# Fitting an antibody to a charged patch on an RNA-binding protein

How could an antibody grip a surface where opposite charges sat beside hydrophobic side chains? Burying a charge costs hydration, while nonpolar groups favor cover. That was the problem posed by this site on an RNA-binding protein from Sphingomonadales.

The target sequence: MRVDKFLWFTRLTKTRAMAQAVAAGGHMRIDGRVIDRAHINVAPGNVLSFPLHDRVRVIRIEALPVRRGPAPEARACYSDLSPPPVDGGLAGT

The starting antibody Fv: VH: QVQLVQSGSELKKPGASVRISCKASGYTFTYYHMNWVRQAPGQGLEWMGWINTYTGNPTYAQAFTGRFVFSLDTSVNTAYLQINSLEAGDTAVYYCARPLTLVSDAPAYWGQGTLVTVSS VL: QSALTQPPSASGSPGQSVTISCTGTSSDDRRMSYVSWYQQHPGSAPKLIIYEAKKRPSGVPDRFSGSKSGNTASLTVSGLQAEDEADYYCSSTASLDYDVFGGGTKLTVL

Predicted starting complex, target first:
Amino acid sequence: MRVDKFLWFTRLTKTRAMAQAVAAGGHMRIDGRVIDRAHINVAPGNVLSFPLHDRVRVIRIEALPVRRGPAPEARACYSDLSPPPVDGGLAGT
Amino acid sequence: QVQLVQSGSELKKPGASVRISCKASGYTFTYYHMNWVRQAPGQGLEWMGWINTYTGNPTYAQAFTGRFVFSLDTSVNTAYLQINSLEAGDTAVYYCARPLTLVSDAPAYWGQGTLVTVSS
Amino acid sequence: QSALTQPPSASGSPGQSVTISCTGTSSDDRRMSYVSWYQQHPGSAPKLIIYEAKKRPSGVPDRFSGSKSGNTASLTVSGLQAEDEADYYCSSTASLDYDVFGGGTKLTVL
């Protein structure tokens, strides 16, 4: 599943355009590896890190969504690993 | 405090198997991939691959896709490297290493290393 | 494909600066912003001294600095001390799925 579609379907972003911007902006990582393309595929077990709203989100994919569903369905697709803070990962970007 | 403690040195004959353990403490084991790195005597560092400690799915560098097996026991926060059908060329120090942060994949916390000697 | 080339040796006198290069292929420009540098003394595990080309982990002295230009990353050790005599390795992501180490540079303090 494309990472931009994942962000959109799971409501991690409010708009499809924001999902594409986050995925292509040069600051998203999949398992610590930086990507710059919105069409990179993700799978359950991947750890995504990305800047959103002046903080770094760190999530683990639990399942791939089949649609942009209600918020409870969306939240079931990932676990939030953000707290405690991500040390040093954004300082070079 | 993040700590990785590896099993002791091993002396083996060609054709045997060895299993190296790497016990983690001071952090949530399943949040970070575990890297394995080889260093033959007098040689450089060689990345062998990593294991996703949440799913148990290994990724091997191309040179290590055969006789090398990464595994886990999450109940004791331990990663394993098994080397089957040992060859003299497998004589090396083997390191486990954890990434610096959830975001950076740079191996930063290293075990003390395990010397495996394969005598012919 | 994703080889990293380092000089096999470098040297400097106490108090001087030494720069060690790590060169990827021409397609590696973006990846070189994510190079890590490791210091290894004999009989010890590697120690991370630079990550993401120029960041220092907590506890690493500011006389160690990193930079990149195009497909080349550089480690500079200023104010050389005897304890800086060690092997230095660069590393970078070879693809989305794995890393590679450079061949290493033996730094001698004269």

Each effect reported here rested on the assessment of a predicted interface, so structures and outcomes alike were computed, not measured. Numbering ran sequentially along each chain. Antibody residues carry VH or VL; unlabelled ones belong to the target.

The site combined a loop bearing Arg29, Asp31, Arg33 and Asp36 with strands bearing Val56, Val58 and Arg60. Each design was compared with the parent, meaning the best so far, and its swaps were carried forward only if it did better.

## The charged side chains

We first computed VH p.Asp105Pro + VL p.Tyr98Glu against the parent, and the outcome was strongly negative for binding. VH Asp105 in CDR-H3 had rested on Gly32 and formed a salt bridge with Arg33, which VL Tyr98 only grazed. Proline could not keep that bridge, but with no reliable pose, the cause remained open.

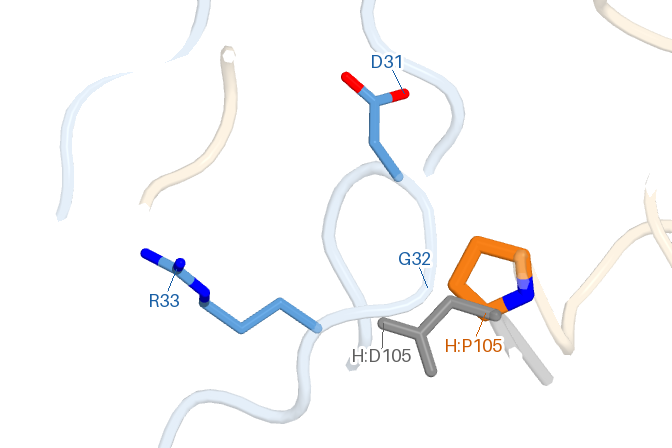
VH p.Asp105Pro near Asp31, Gly32 and Arg33, with the old side chain gray, the new one orange and target residues blue. Here and below, any dashes link polar atoms that lie close in one sampled model; only those that persist from model to model count as bonds in the text.

In this binder, VH p.Tyr54Trp + VL p.Glu52Gln sharply reduced predicted binding. VH Tyr54 in CDR-H2 had lain against Arg60 and Glu62, hydrogen-bonding to the latter, while VL Glu52 in CDR-L2 paired with Arg29. The placement became uncertain, perhaps from losing the hydroxyl, the charge or both.

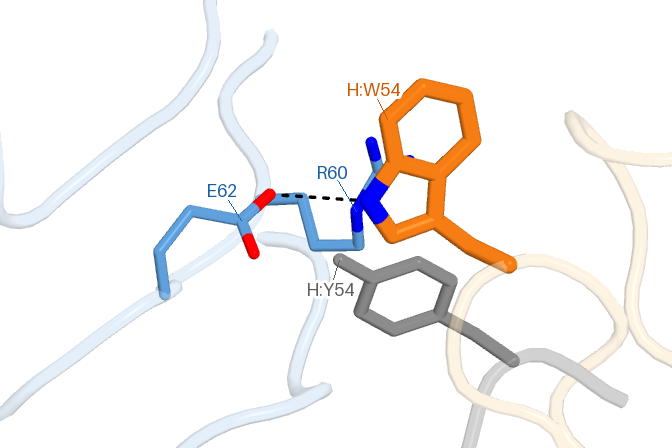
VH p.Tyr54Trp beside Arg60 and Glu62.

Next came VL p.Arg30Tyr + VL p.Leu96Glu, whose modelled binding was far weaker than the parent's. VL Arg30 in CDR-L1 had formed a salt bridge with Asp36. VL Leu96 in CDR-L3 had covered Ile40, its backbone hydrogen-bonding to Arg33. No dependable pose emerged; removing an ion pair and putting charge beside isoleucine were both plausible costs.

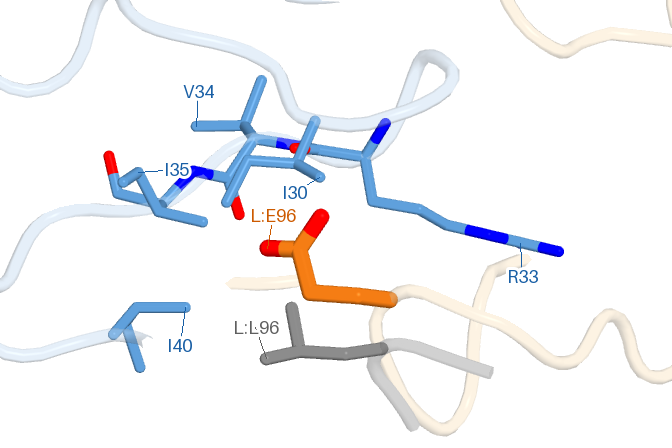
VL p.Leu96Glu laid onto the parent's pose, near Arg33, Ile35 and Ile40.

Relative to the parent, VH p.Tyr54Arg + VH p.Asp105Asn weakened the predicted association. Arginine replaced the ring lying on Arg60 and Glu62, and asparagine removed a charge facing Arg33. Arginine might have paired with Glu62 or repelled Arg60, but the pose was too uncertain to tell.

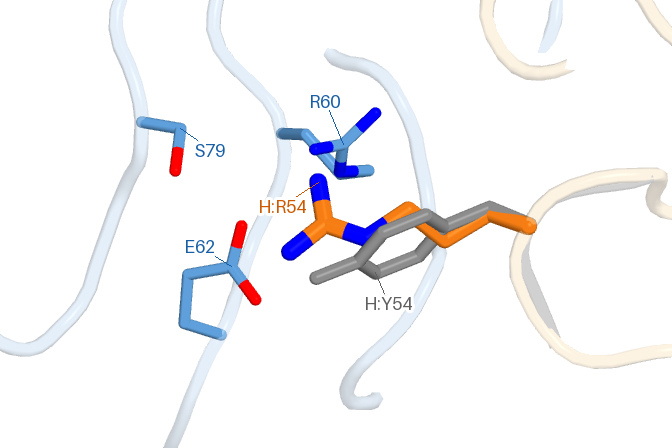
VH p.Tyr54Arg laid onto the parent's pose, near Arg60 and Glu62.

## Around the Arg29 to Ile40 stretch

For VH p.Thr101Phe + VL p.Leu96Tyr, computed affinity fell far below the parent's. VH Thr101 in CDR-H3 had made no lasting contact, whereas VL Leu96 sat on Ile40. Either new ring might have crowded its surroundings, though the model offered no trustworthy arrangement.

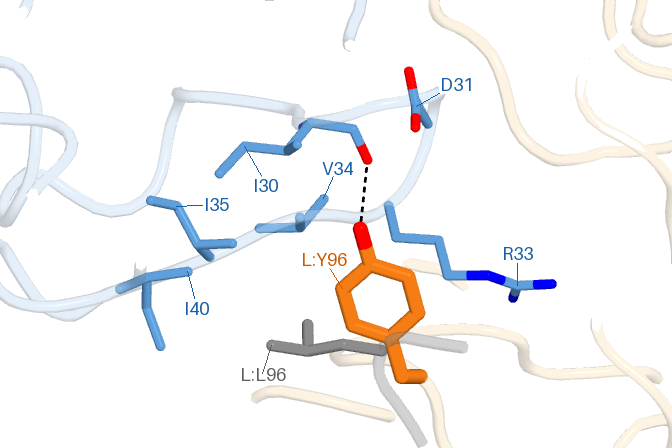
VL p.Leu96Tyr near Arg33, Val34, Ile35 and Ile40.

Computed against the parent, VL p.Ser95Pro + VL p.Asp99Tyr was strongly negative for binding. In CDR-L3, VL Ser95 had brushed Arg33 and VL Asp99 had formed a salt bridge with it. Tyrosine removed that charge and proline may have bent the loop; the complex was left unresolved.

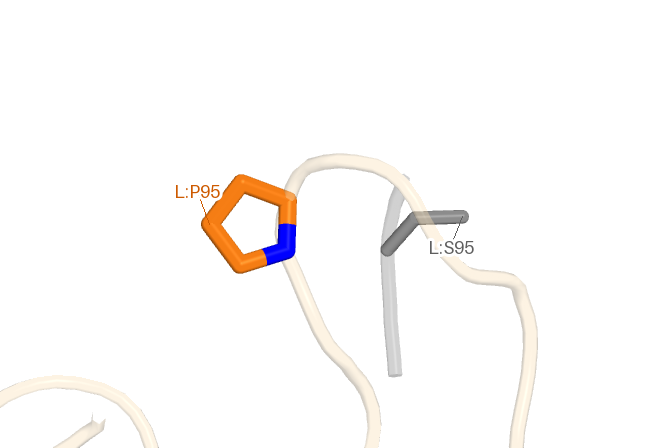
VL p.Ser95Pro laid onto the parent's pose, with no target residue close enough to draw.

VH p.His33Asp + VH p.Asp105Pro greatly reduced predicted binding. VH His33 in CDR-H1 had rested against Asp31, so an aspartate there risked repulsion, while proline again gave up a bridge to Arg33. Without a credible pose, this remained inference.

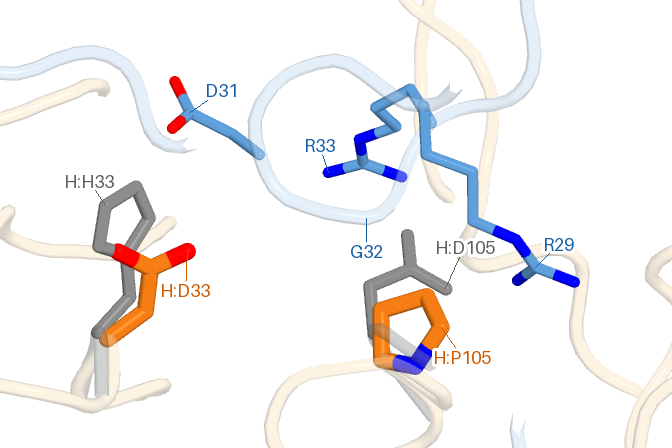
VH p.His33Asp + VH p.Asp105Pro laid onto the parent's pose, near Asp31, Gly32 and Arg33.

We then assessed VL p.Tyr34Asn + VL p.Leu96Phe, and its expected binding was much weaker than the parent's. VL Tyr34 in CDR-L1 had covered Arg29 and Val34, a span probably beyond asparagine. Phenylalanine kept a hydrophobic group for Ile40 but changed its shape. Again, no firm placement emerged.

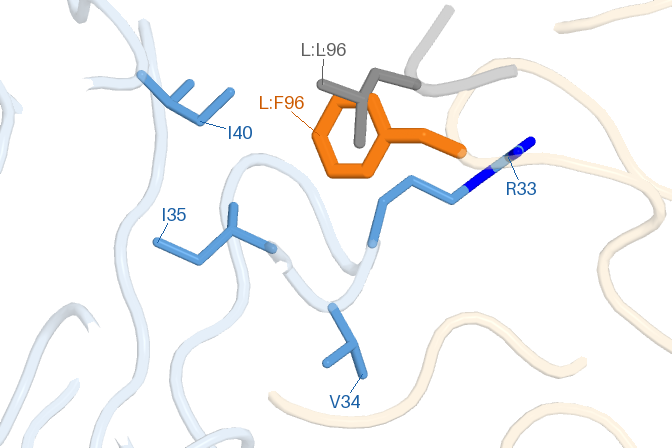
VL p.Leu96Phe near Arg33, Val34, Ile35 and Ile40.

## CDR-H3, CDR-L3 and their neighbors

Relative to the parent, VH p.Val103Ile + VH p.Ser104Phe strengthened the predicted association. VH Val103 had touched Arg29 and Ser49; isoleucine kept Arg29 and reached Val58 instead of Ser49. VH Phe104 lay against Arg29, which serine had scarcely met, and VL Ser95 gained a backbone hydrogen bond to Arg33. Fuller nonpolar packing probably helped, and this design became the parent.

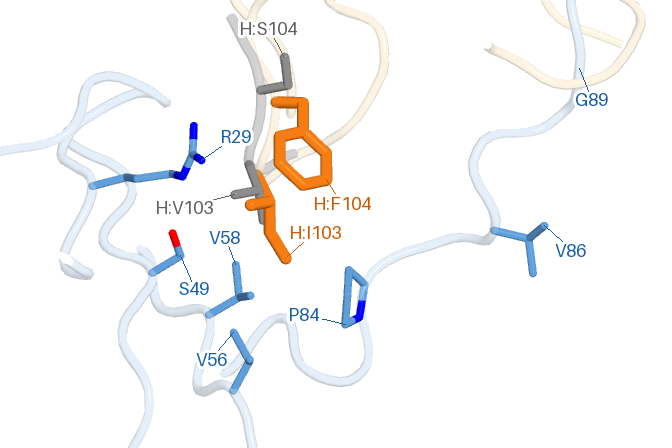
VH p.Val103Ile + VH p.Ser104Phe near Arg29, Ser49, Val56 and Val58.

With VL p.Asp97His + VL p.Tyr98Glu, computed affinity improved over the parent. VL His97 only skimmed Arg33, as aspartate had. VL Glu98 made a backbone hydrogen bond to Arg33, which tyrosine had merely grazed, while VL Leu96 lost contact with Ile35. Moving the acid along the loop may have suited the arginine, though no new salt bridge appeared. Both swaps were carried forward.

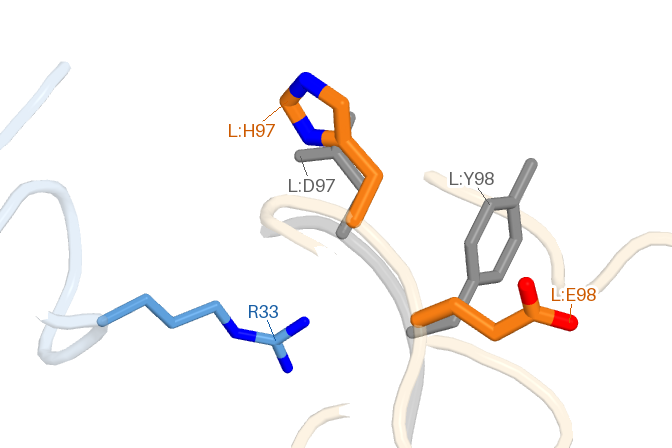
VL p.Asp97His + VL p.Tyr98Glu beside Arg33.

Computed against this new parent, VH p.Asp105Gln + VL p.Glu52Asp was negative for binding. VH Gln105 touched Asp31 and Gly32 but lacked the bridge to Arg33; VL Asp52 still paired with Arg29. The pose shifted, VH Ile103 picked up Ser49, and VL Ser95 lost its hydrogen bond. Perhaps the shorter acid kept its partner at the expense of the surrounding fit.

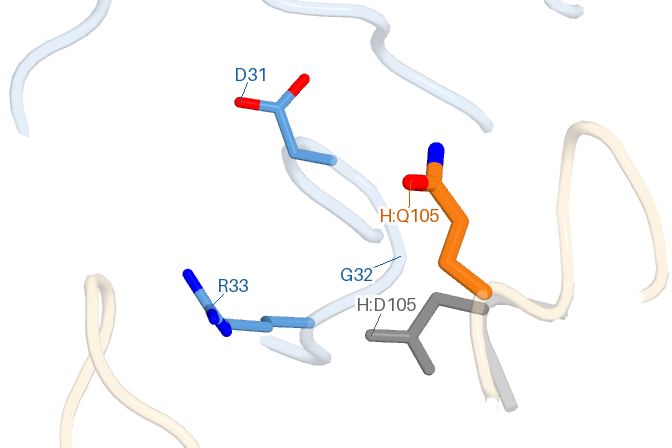
VH p.Asp105Gln near Asp31, Gly32 and Arg33.

In this binder, VH p.Tyr32His + VL p.Tyr34Leu cut predicted binding severely, leaving no convincing pose. VH Tyr32 in CDR-H1 had lacked a steady target contact, while VL Tyr34 rested on Val34. Like asparagine earlier, leucine may have been a poor substitute for the broad ring, though neither was tried alone.

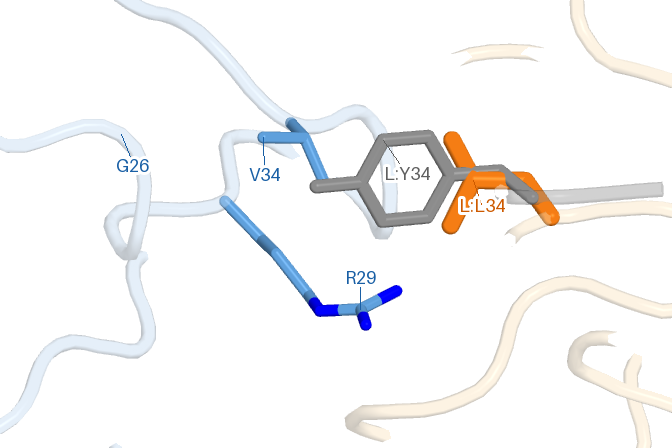
VL p.Tyr34Leu near Gly26, Arg29 and Val34.

The next design carried VL p.Thr93Asn + VL p.Glu98Tyr, and its modelled binding was weaker than the parent's. VL Asn93 leaned on Arg33 as threonine had, VL Tyr98 kept the backbone hydrogen bond, and VL Leu96 gained packing on Arg33. So that bond did not require glutamate. The contacts did not explain the decline, although less negative charge near Arg33 might have contributed.

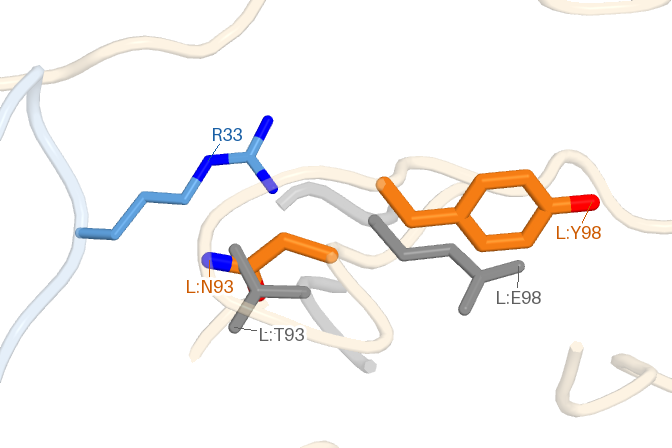
VL p.Thr93Asn + VL p.Glu98Tyr beside Arg33.

Relative to the parent, VH p.Thr101Asp + VH p.Asp105Pro strengthened the predicted association, and both swaps were kept. VH Asp101, like threonine, made no persistent contact. VH Pro105 stayed on Gly32 without the bridge to Arg33, and VL Ser95 lost its hydrogen bond, so contacts could not account for the gain. Proline may have steadied the remodelled CDR-H3. Its earlier appearances had come with different partners and a different parent, a reminder that context could matter.

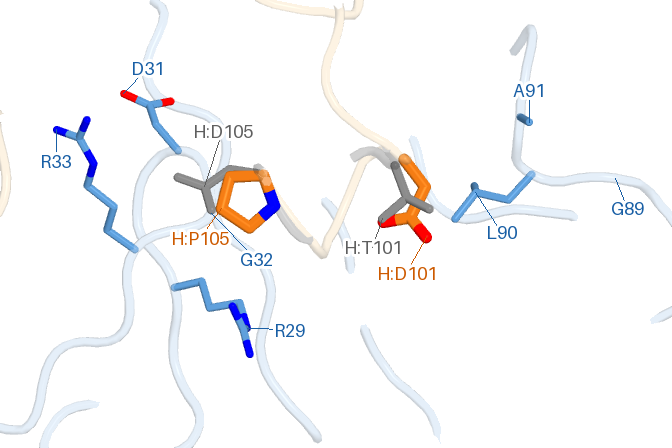
VH p.Thr101Asp + VH p.Asp105Pro near Arg29, Gly32, Arg33 and Ala91.

## CDR-H1 and the surrounding contacts

For VH p.Tyr32Asp + VH p.Ile103Thr, computed affinity dropped far below the parent's. VH Tyr32 had brushed Ala91, and VH Ile103 had by now settled on Val56 and Val58. Smaller, polar threonine probably suited those valines poorly, and losing the tyrosine may have disturbed CDR-H1. The pose was too doubtful to check either idea.

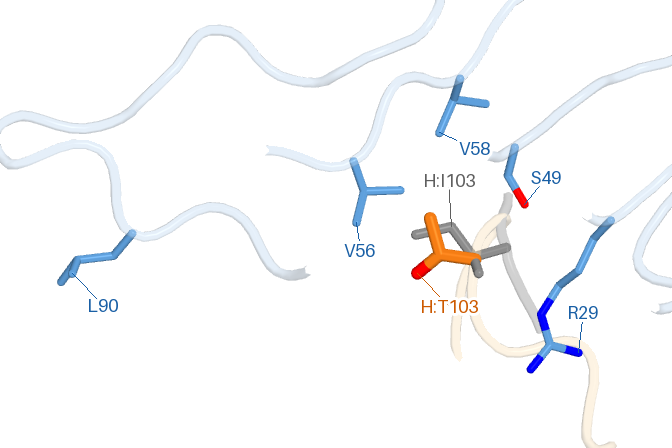
VH p.Ile103Thr near Arg29, Val56 and Val58.

Computed against the parent, VH p.His33Asn + VL p.Asp29Val was essentially flat for binding, so the parent stayed. VH Asn33 only grazed Asp31, where histidine had packed, and neither residue at VL position 29 in CDR-L1 held a steady contact. The pose shifted, suggesting some tolerance for a neutral replacement facing Asp31.

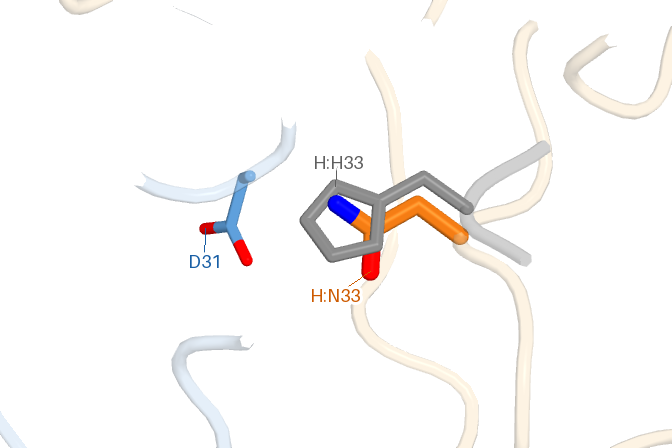
VH p.His33Asn beside Asp31.

## What the site asked for

The best design combined VH p.Thr101Asp + VH p.Val103Ile + VH p.Ser104Phe + VH p.Asp105Pro + VL p.Asp97His + VL p.Tyr98Glu. It had a confidently modelled interface and was predicted to bind far better than the starting antibody.

Its sequence: VH: QVQLVQSGSELKKPGASVRISCKASGYTFTYYHMNWVRQAPGQGLEWMGWINTYTGNPTYAQAFTGRFVFSLDTSVNTAYLQINSLEAGDTAVYYCARPLDLIFPAPAYWGQGTLVTVSS VL: QSALTQPPSASGSPGQSVTISCTGTSSDDRRMSYVSWYQQHPGSAPKLIIYEAKKRPSGVPDRFSGSKSGNTASLTVSGLQAEDEADYYCSSTASLHEDVFGGGTKLTVL

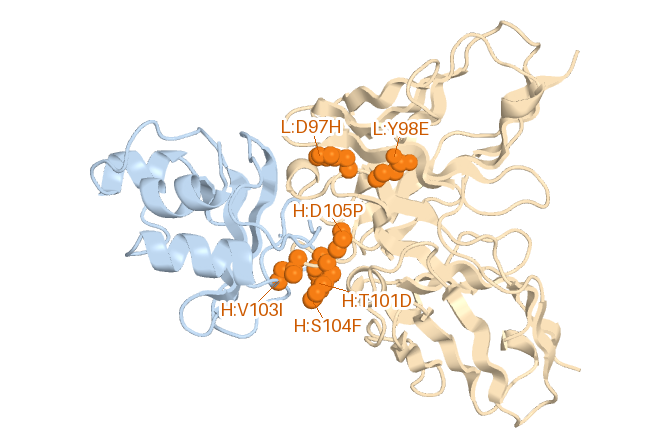
The whole final complex, with the target pale blue, the antibody pale orange and side chains differing from the start as orange spheres.

Because swaps came in pairs, these lessons remained inferences. The predictions favored a hydrophobic CDR-H3: VH Leu102 on Val58 and Leu81, VH Ile103 on Val56 and Val58, VH Phe104 against Arg29 and, in this setting, VH Pro105 on Gly32. Around it, they favored complementary charges, with VL Glu52 facing Arg29, VL Asp99 and nearby VL Glu98 at Arg33, and VL Arg30 facing Asp36.

The favored design also retained rings, with VH Tyr54 on Arg60 and Glu62, VH Trp50 on Asp31 and Arg33, and VL Tyr34 on Val34, along with aliphatic VL Leu96 on Ile35 and Ile40. The predictions argued against rings or charge at VL position 96, an acid facing Asp31, a small polar group at VH position 103, and replacing VH Tyr32, VH Tyr54 or VL Tyr34. Yet not every salt bridge was needed: the best design did without the one from VH position 105.